User: How does a binder grip a surface where greasy side chains sit among acids and bases, so that covering one means approaching the others? The target is an HNH endonuclease from Clostridium, possibly a single domain of it, and the binder is a nanobody.

Target sequence: MSEKYCNECGTSYGVELHHIMSRKQLKPLEDCKHNHVNLCYNHHRDHKTGIHHNRKLYLKYRLIFQNYLEMHLLKDYLTREEIKAVLEIKDKPLDRLLKSITMHKGKYAREDVIIKCMADKKVTEDEILELEL

Starting nanobody: QVQLVESGGGSVQAGGSLRLSCAASGSNFRILVMGWYRQAPGKQRELVAAIREGGSTDYADFVKGRFTISRDNAKNTVYLQMNSLKPEDTAVYYCKAYILTGLLLGLLRDYWGQGTQVTVSS

Here is the predicted structure of the unmutated complex.
Amino acid sequence: MSEKYCNECGTSYGVELHHIMSRKQLKPLEDCKHNHVNLCYNHHRDHKTGIHHNRKLYLKYRLIFQNYLEMHLLKDYLTREEIKAVLEIKDKPLDRLLKSITMHKGKYAREDVIIKCMADKKVTEDEILELEL
Amino acid sequence: QVQLVESGGGSVQAGGSLRLSCAASGSNFRILVMGWYRQAPGKQRELVAAIREGGSTDYADFVKGRFTISRDNAKNTVYLQMNSLKPEDTAVYYCKAYILTGLLLGLLRDYWGQGTQVTVSS
């Protein structure tokens, strides 16, 4: 049984994997399953309704990924292995992700990890309010 | 507006037990994570335990099986059962929750309780 359905409308036609944080924005998270969403042509590539051309849809999925990080990275300082368990990526991508983050006594600050996973820009409160309009 | 109300703190001798409660109240909200942090004088605040909507839990290493977090979704309440208390557990314990609010329940905000003192004497 296929488990590939559009997360927006439920169709099984033309469904592709979309990277919430694109490979251009943040290559280390390309295989992070929490950074993936299945979208049909209408919600992925269409020039009017697709996520590449629909700001509300774009912000929605960025917020979904950000909320996942906020909910699972709960310690103020986290070890490499704690971060690996949340992101579920392999060692090489993890090392590349964490390379630019300053360590504090061998641990990574929660907020630095989240910001890095959001390609240095978290969804802001104003952007969240925009989604409700 | 959502409010967190804590209860159950106090003084106990080493080896004793306390049960902390934190109830969320308000309208039109959904709780994704609730948990407890503690801060002793002169120390950084640290996670004690957290429980997610689906029931998964996180515990700090220092808990070592002594504390149990649980959640009553019908009452929007989280409990921290603290057994085998040690003097080093003395701290202000803060309830924290990550809560979805707003018209479409799309705004994730963190909320803190007022803190409750736990004092463990030797």

Advisor: It has to bury nonpolar surface while leaving the charges with water or a suitable partner. All structures and binding effects here are computed, and would need experiments to confirm them.

Numbering runs sequentially along each chain, without an antibody scheme. The nanobody's first two binding loops, CDR1 and CDR2, meet target Met71, His72 and Leu74. Its framework lies against target Leu74 through Asp76, and CDR3 reaches the helix carrying target Glu125 and Ile128.

User: The first round puts isoleucine in place of Arg109 in CDR3, which forms a salt bridge with target Glu125. What happens?

Advisor: Computed binding holds about level, so the start remains the running best. Ile109 finds no lasting partner. Elsewhere, the binder's Leu104 backbone bonds to target Glu132, and binder Tyr98 and Lys96 draw close to target Arg110. The bridge may be worth little, or these shifts may offset its loss.

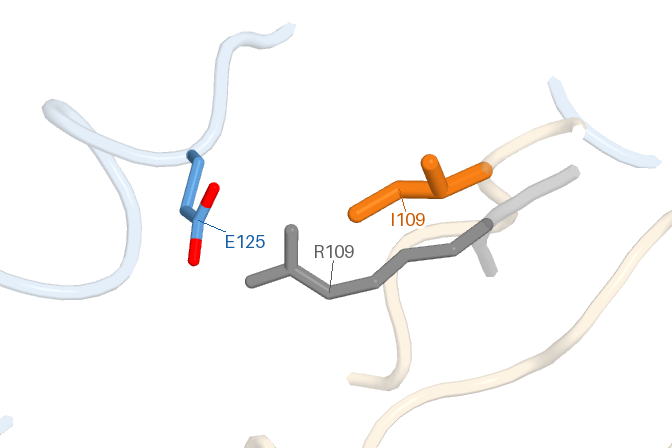
Isoleucine (orange) in place of Arg109 (gray), with target Glu125 (blue). The close-ups each come from a single predicted structure, whose polar contacts are dashed; the discussion ignores those that don't recur across predictions.

User: What about threonine in place of Glu53 in CDR2, with arginine in place of Tyr98 in CDR3?

Advisor: Glu53 has no steady contact, while Tyr98 rests on target Leu74 and hydrogen-bonds to target Arg110. Computed binding goes down sharply, and the pair is dropped. No reliable bound arrangement emerges, so contacts cannot tell us which substitution is responsible.

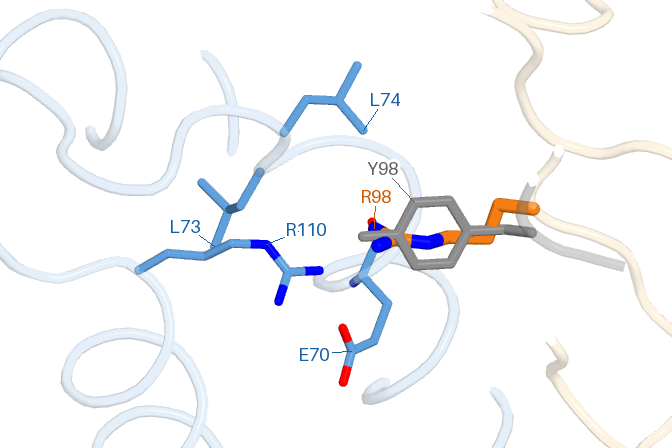
Arginine in place of Tyr98, with target Glu70, Leu73, Leu74 and Arg110.

User: And leucine in place of Arg52 in CDR2?

Advisor: Arg52 hydrogen-bonds to the backbone of target Met71 and leans on target His72. With leucine, computed binding goes down, so arginine stays. Leu52 makes no persistent contact, probably because its side chain is shorter and cannot donate a hydrogen bond.

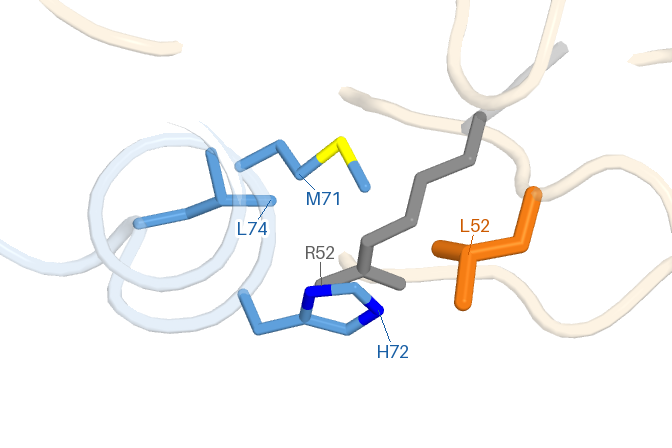
Leucine in place of Arg52, with target Met71, His72 and Leu74.

User: Suppose threonine in place of Glu53 comes with glutamate in place of Tyr98.

Advisor: Again, only the tyrosine has steady partners, target Leu74 and Arg110. Computed binding goes far down, and neither substitution is kept. The complex has no dependable geometry. Opposite charges at position 98 have now fared alike, but both came with Thr53, leaving the cause open.

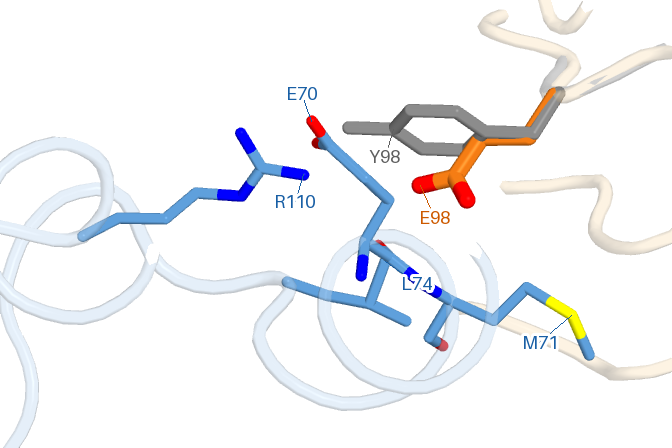
Glutamate in place of Tyr98, laid onto the earlier design's pose, with target Glu70, Met71, Leu74 and Arg110.

User: How about serine in place of Arg52 and tryptophan in place of Tyr98?

Advisor: Between them, the old residues touch target Met71, His72, Leu74 and Arg110. This round sends computed binding steeply down, and the start stands. The variant cannot be placed with confidence. Losing arginine's reach plausibly contributes, while the larger ring's own effect is unknown.

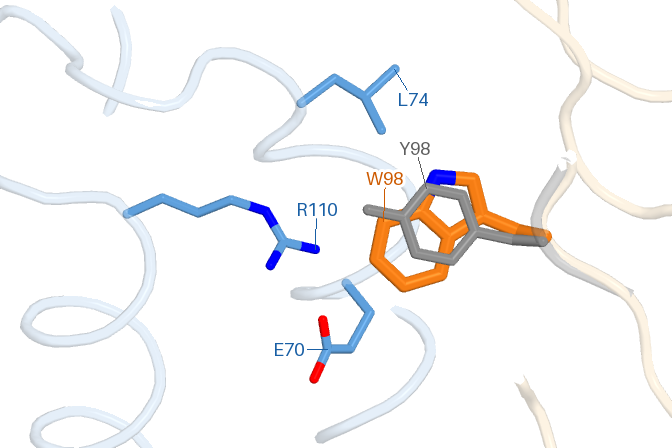
Tryptophan in place of Tyr98, laid onto the earlier design's pose, with target Glu70, Leu74 and Arg110.

User: In CDR3, Gly106 only grazes target Leu63. What does leucine in place of Gly106 do?

Advisor: Computed binding goes up, making this the running best. Leu106 settles against target Leu131, binder Leu103 and Leu104 engage target Glu132, and binder Tyr98 presses on target Arg110. Leucine probably buries nonpolar surface that glycine leaves open, and may also steady the loop.

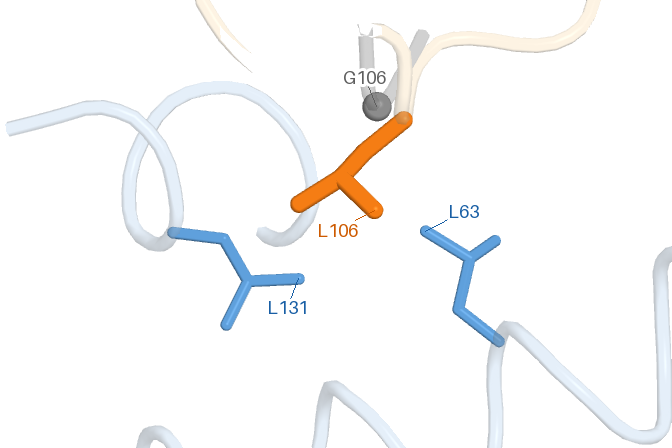
Leucine in place of Gly106, with target Leu63 and Leu131.

User: On that design, what about histidine in place of Arg109?

Advisor: The arginine still pairs with target Glu125. There is little change in computed binding, and Arg109 stays. His109 merely brushes the glutamate, again suggesting a dispensable bridge, as is common when water competes for the charges.

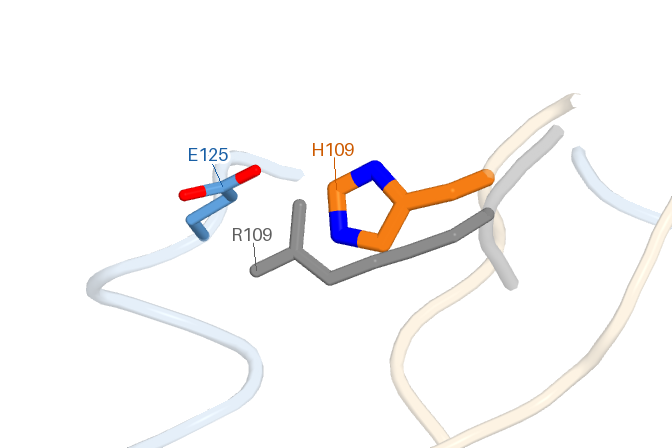
Histidine in place of Arg109, with target Glu125.

User: Next come valine in place of Arg52 and lysine in place of Tyr98.

Advisor: Arg52 holds target Met71 and His72, and Tyr98 holds target Leu74 and Arg110. Computed binding goes down, so both remain. Val52 touches target Met71 without the hydrogen bond. Lys98 lies on target Glu70 and Leu74, near the like-charged Arg110, and binder Tyr37 loses its bond to the target backbone. Any of these could contribute.

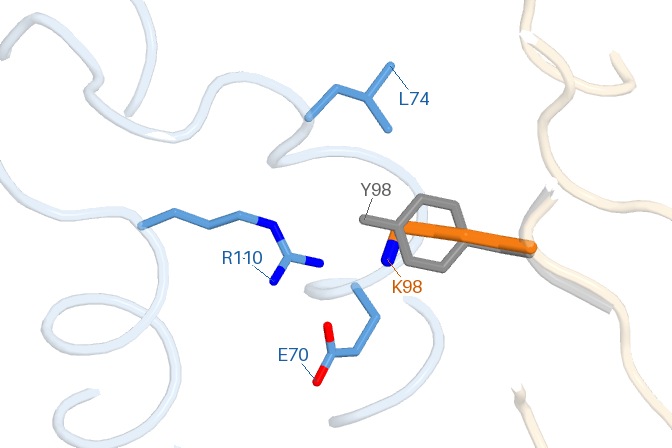
Lysine in place of Tyr98, with target Glu70, Leu74 and Arg110.

User: What follows from arginine in place of Tyr98 together with arginine in place of Leu107?

Advisor: Tyr98 has those same partners, and Leu107, also in CDR3, sits on target Ile128. Computed binding goes up, and both arginines enter the running best.

Arg107 keeps target Ile128 and adds salt bridges to target Glu125 and Glu132, so its hydrocarbon stem and charged tip both seem suited to this helix. Arg98 bonds to the backbone of target Glu70, despite the target's nearby Arg110. The binder also resettles: Leu104 takes over target Leu131 from Leu106, and Tyr37 and Leu47 lose contacts. This round alone cannot divide the credit.

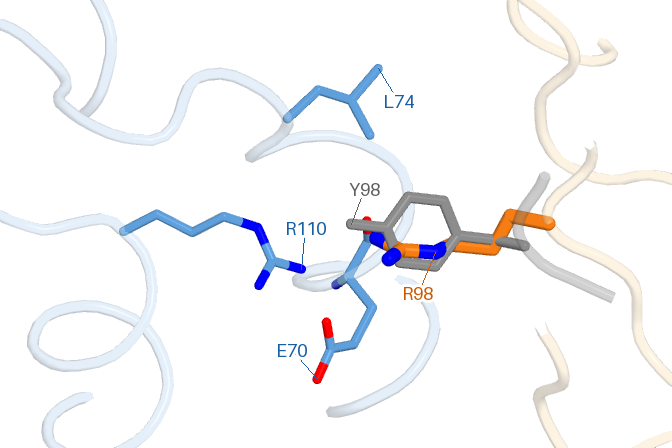
Arginine in place of Tyr98, with target Glu70, Leu74 and Arg110.

User: And leucine in place of Glu53?

Advisor: Glu53 now just skims target Met71. Computed binding stays about the same, and glutamate is retained. Leu53 skims the same residue, probably burying too little surface to matter.

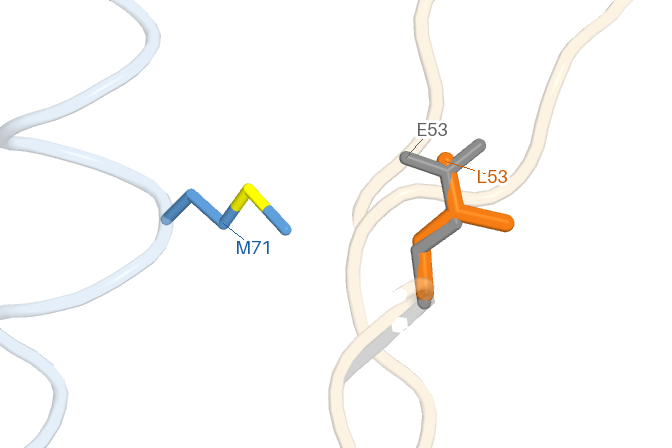
Leucine in place of Glu53, with target Met71.

User: What about isoleucine in place of Leu32 in CDR1, plus phenylalanine in place of Leu106?

Advisor: Leu32 contacts target Met71. Leu106 now nestles against target Leu63 and Ile64, with its backbone bonded to target Asn67. Computed binding goes down by a wide margin, and the pair is discarded. There is no trustworthy bound structure to explain why.

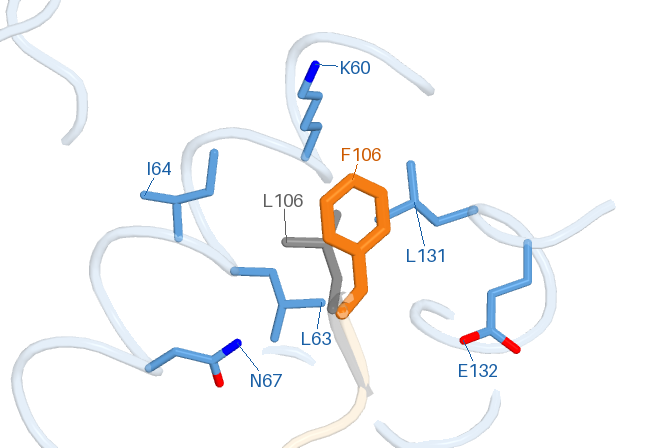
Phenylalanine in place of Leu106, with target Lys60, Leu63, Ile64, Asn67, Leu131 and Glu132.

User: What does phenylalanine in place of Leu106 do alone?

Advisor: Starting from the same contacts with target Leu63, Ile64 and Asn67, computed binding goes down, and leucine stays. Phe106 touches target Leu63, Leu131 and Glu132, while binder Leu100 and Leu104 lose packing. The rigid ring seems to fit less well and displace its neighbors. The previous round's larger loss suggests that Ile32 adds a cost in that pairing.

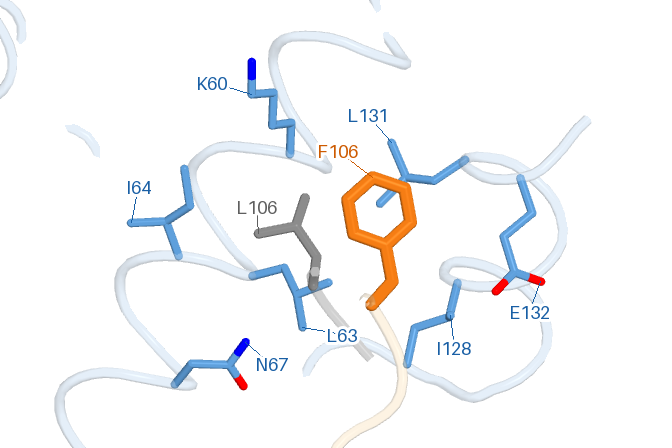
Phenylalanine in place of Leu106, with target Lys60, Leu63, Ile64, Asn67, Ile128, Leu131 and Glu132.

User: Take phenylalanine in place of Tyr59 in CDR2, and tyrosine in place of Leu108 in CDR3.

Advisor: Tyr59 lightly touches target Lys75, and Leu108 lies against target Glu70. Together the substitutions take computed binding far down, and neither carries forward. Phe59 has no steady partner, while Tyr108 still meets target Glu70. These modest contact changes do not explain so large a loss.

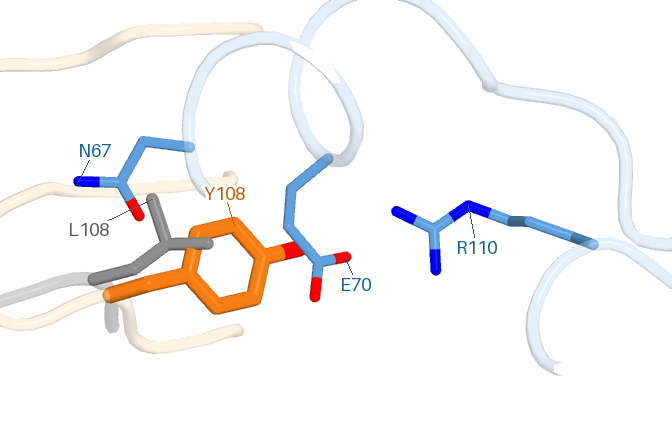
Tyrosine in place of Leu108, with target Asn67, Glu70 and Arg110.

User: And methionine in place of Leu108, the residue resting on target Glu70?

Advisor: Computed binding is essentially unchanged, so the running best keeps leucine. Met108 reaches target Asn67 as well as Glu70. A flexible nonpolar chain of similar size apparently does the same job.

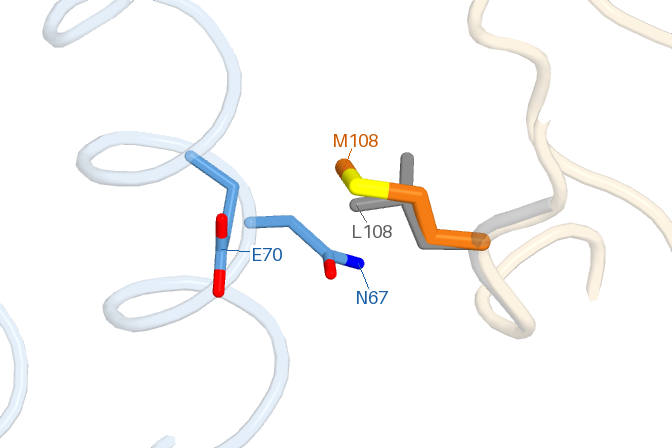
Methionine in place of Leu108, with target Asn67 and Glu70.

User: What happens with leucine in place of Arg107, restoring the original residue?

Advisor: Arg107 bridges target Glu125 and Glu132 while covering Ile128. Without it, computed binding goes down, so it stays. Leu107 keeps only the contact with target Ile128. This isolates a predicted benefit for Arg107, most likely from its salt bridges.

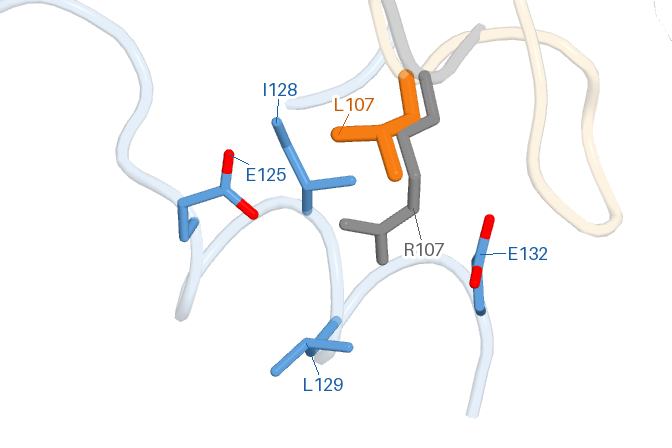
Leucine in place of Arg107, with target Glu125, Ile128, Leu129 and Glu132.

User: How about methionine in place of Leu32 with lysine in place of Arg109?

Advisor: Leu32 leans on target Met71, and Arg109 pairs with target Glu125. Computed binding goes up, and the pair joins the running best.

Neither new side chain holds a steady contact. Binder Leu47 meets target Lys75, and binder Ala50 and Arg52 close onto target Leu74. Meanwhile, Arg52 releases target Met71 and binder Leu104 leaves target Leu131. The gain may come from reseating around target Leu74, but cannot be assigned to either substitution.

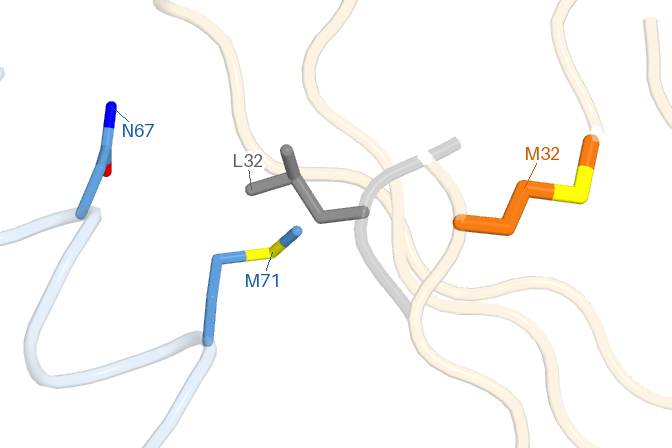
Methionine in place of Leu32, with target Asn67 and Met71.

User: What does arginine in place of Tyr59 do?

Advisor: Tyr59 now hydrogen-bonds through its backbone to target Lys75. Computed binding hardly moves, and tyrosine remains. Arg59 makes the same bond, which presumably depends little on the side chain. That tolerance hints, without proving it, that Tyr108 is the costlier half of the earlier pairing with Phe59.

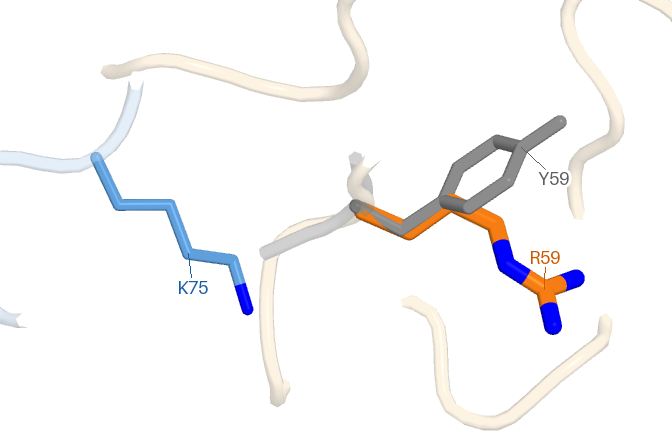
Arginine in place of Tyr59, with target Lys75.

User: And serine in place of Asp58 in CDR2?

Advisor: Asp58 lies against target Lys75, close to the like charge of target Glu82. With serine, computed binding goes down, so aspartate is kept. Ser58 only grazes target Leu74, and binder Val33, Ala50 and Arg52 all lose their hold on that leucine, although contacts form elsewhere. Aspartate may help position this face, outweighing any repulsion.

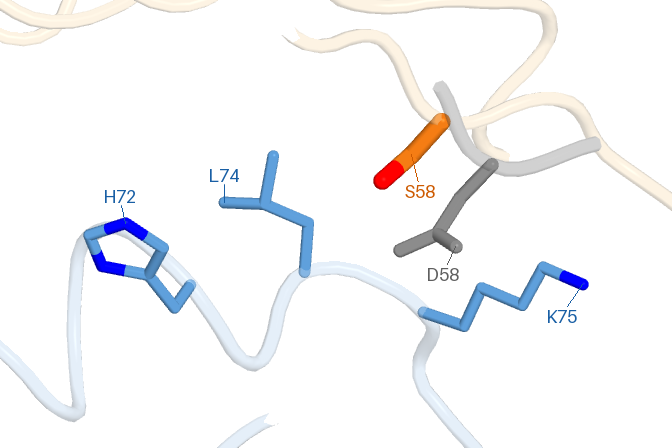
Serine in place of Asp58, with target His72, Leu74 and Lys75.

User: Which design is best overall?

Advisor: It carries methionine in place of Leu32, arginine in place of Tyr98, leucine in place of Gly106, arginine in place of Leu107 and lysine in place of Arg109. Relative to the start, computed binding goes far up, and the interface is predicted with confidence.

Final nanobody: QVQLVESGGGSVQAGGSLRLSCAASGSNFRIMVMGWYRQAPGKQRELVAAIREGGSTDYADFVKGRFTISRDNAKNTVYLQMNSLKPEDTAVYYCKARILTGLLLLRLKDYWGQGTQVTVSS

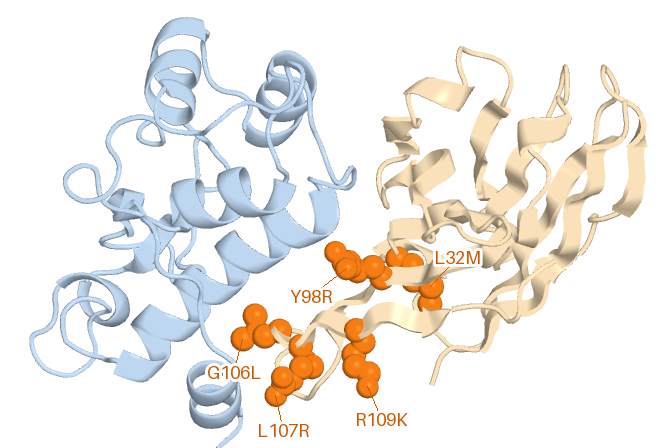
The whole final complex, with the target pale blue, the binder pale orange and side chains that differ from the start as orange spheres.

User: So what does this target want from a binder?

Advisor: The predictions favor nonpolar packing bordered by well-placed polar groups. In CDR3, that means leucine at 106 against target Leu63 and Ile64, and arginine at 107 spanning target Glu125, Ile128 and Glu132. Leucine or methionine suits binder position 108. Binder Arg98 reaches the backbone of target Glu70, though its own benefit is never isolated.

Around target Leu74, the favored design packs binder Val33, Ala50 and Arg52, whose long side chain also hydrogen-bonds to the target backbone. Binder Leu47, Asp58 and Asp61 engage target Lys75.

The predictions disfavor glycine or phenylalanine at binder position 106, leucine at 52 or 107, and serine at 58. Thr53 and Tyr108 in the binder deserve caution, though each appears only in paired substitutions. Binder position 109 tolerates varied side chains, and a salt bridge there brings no clear predicted advantage.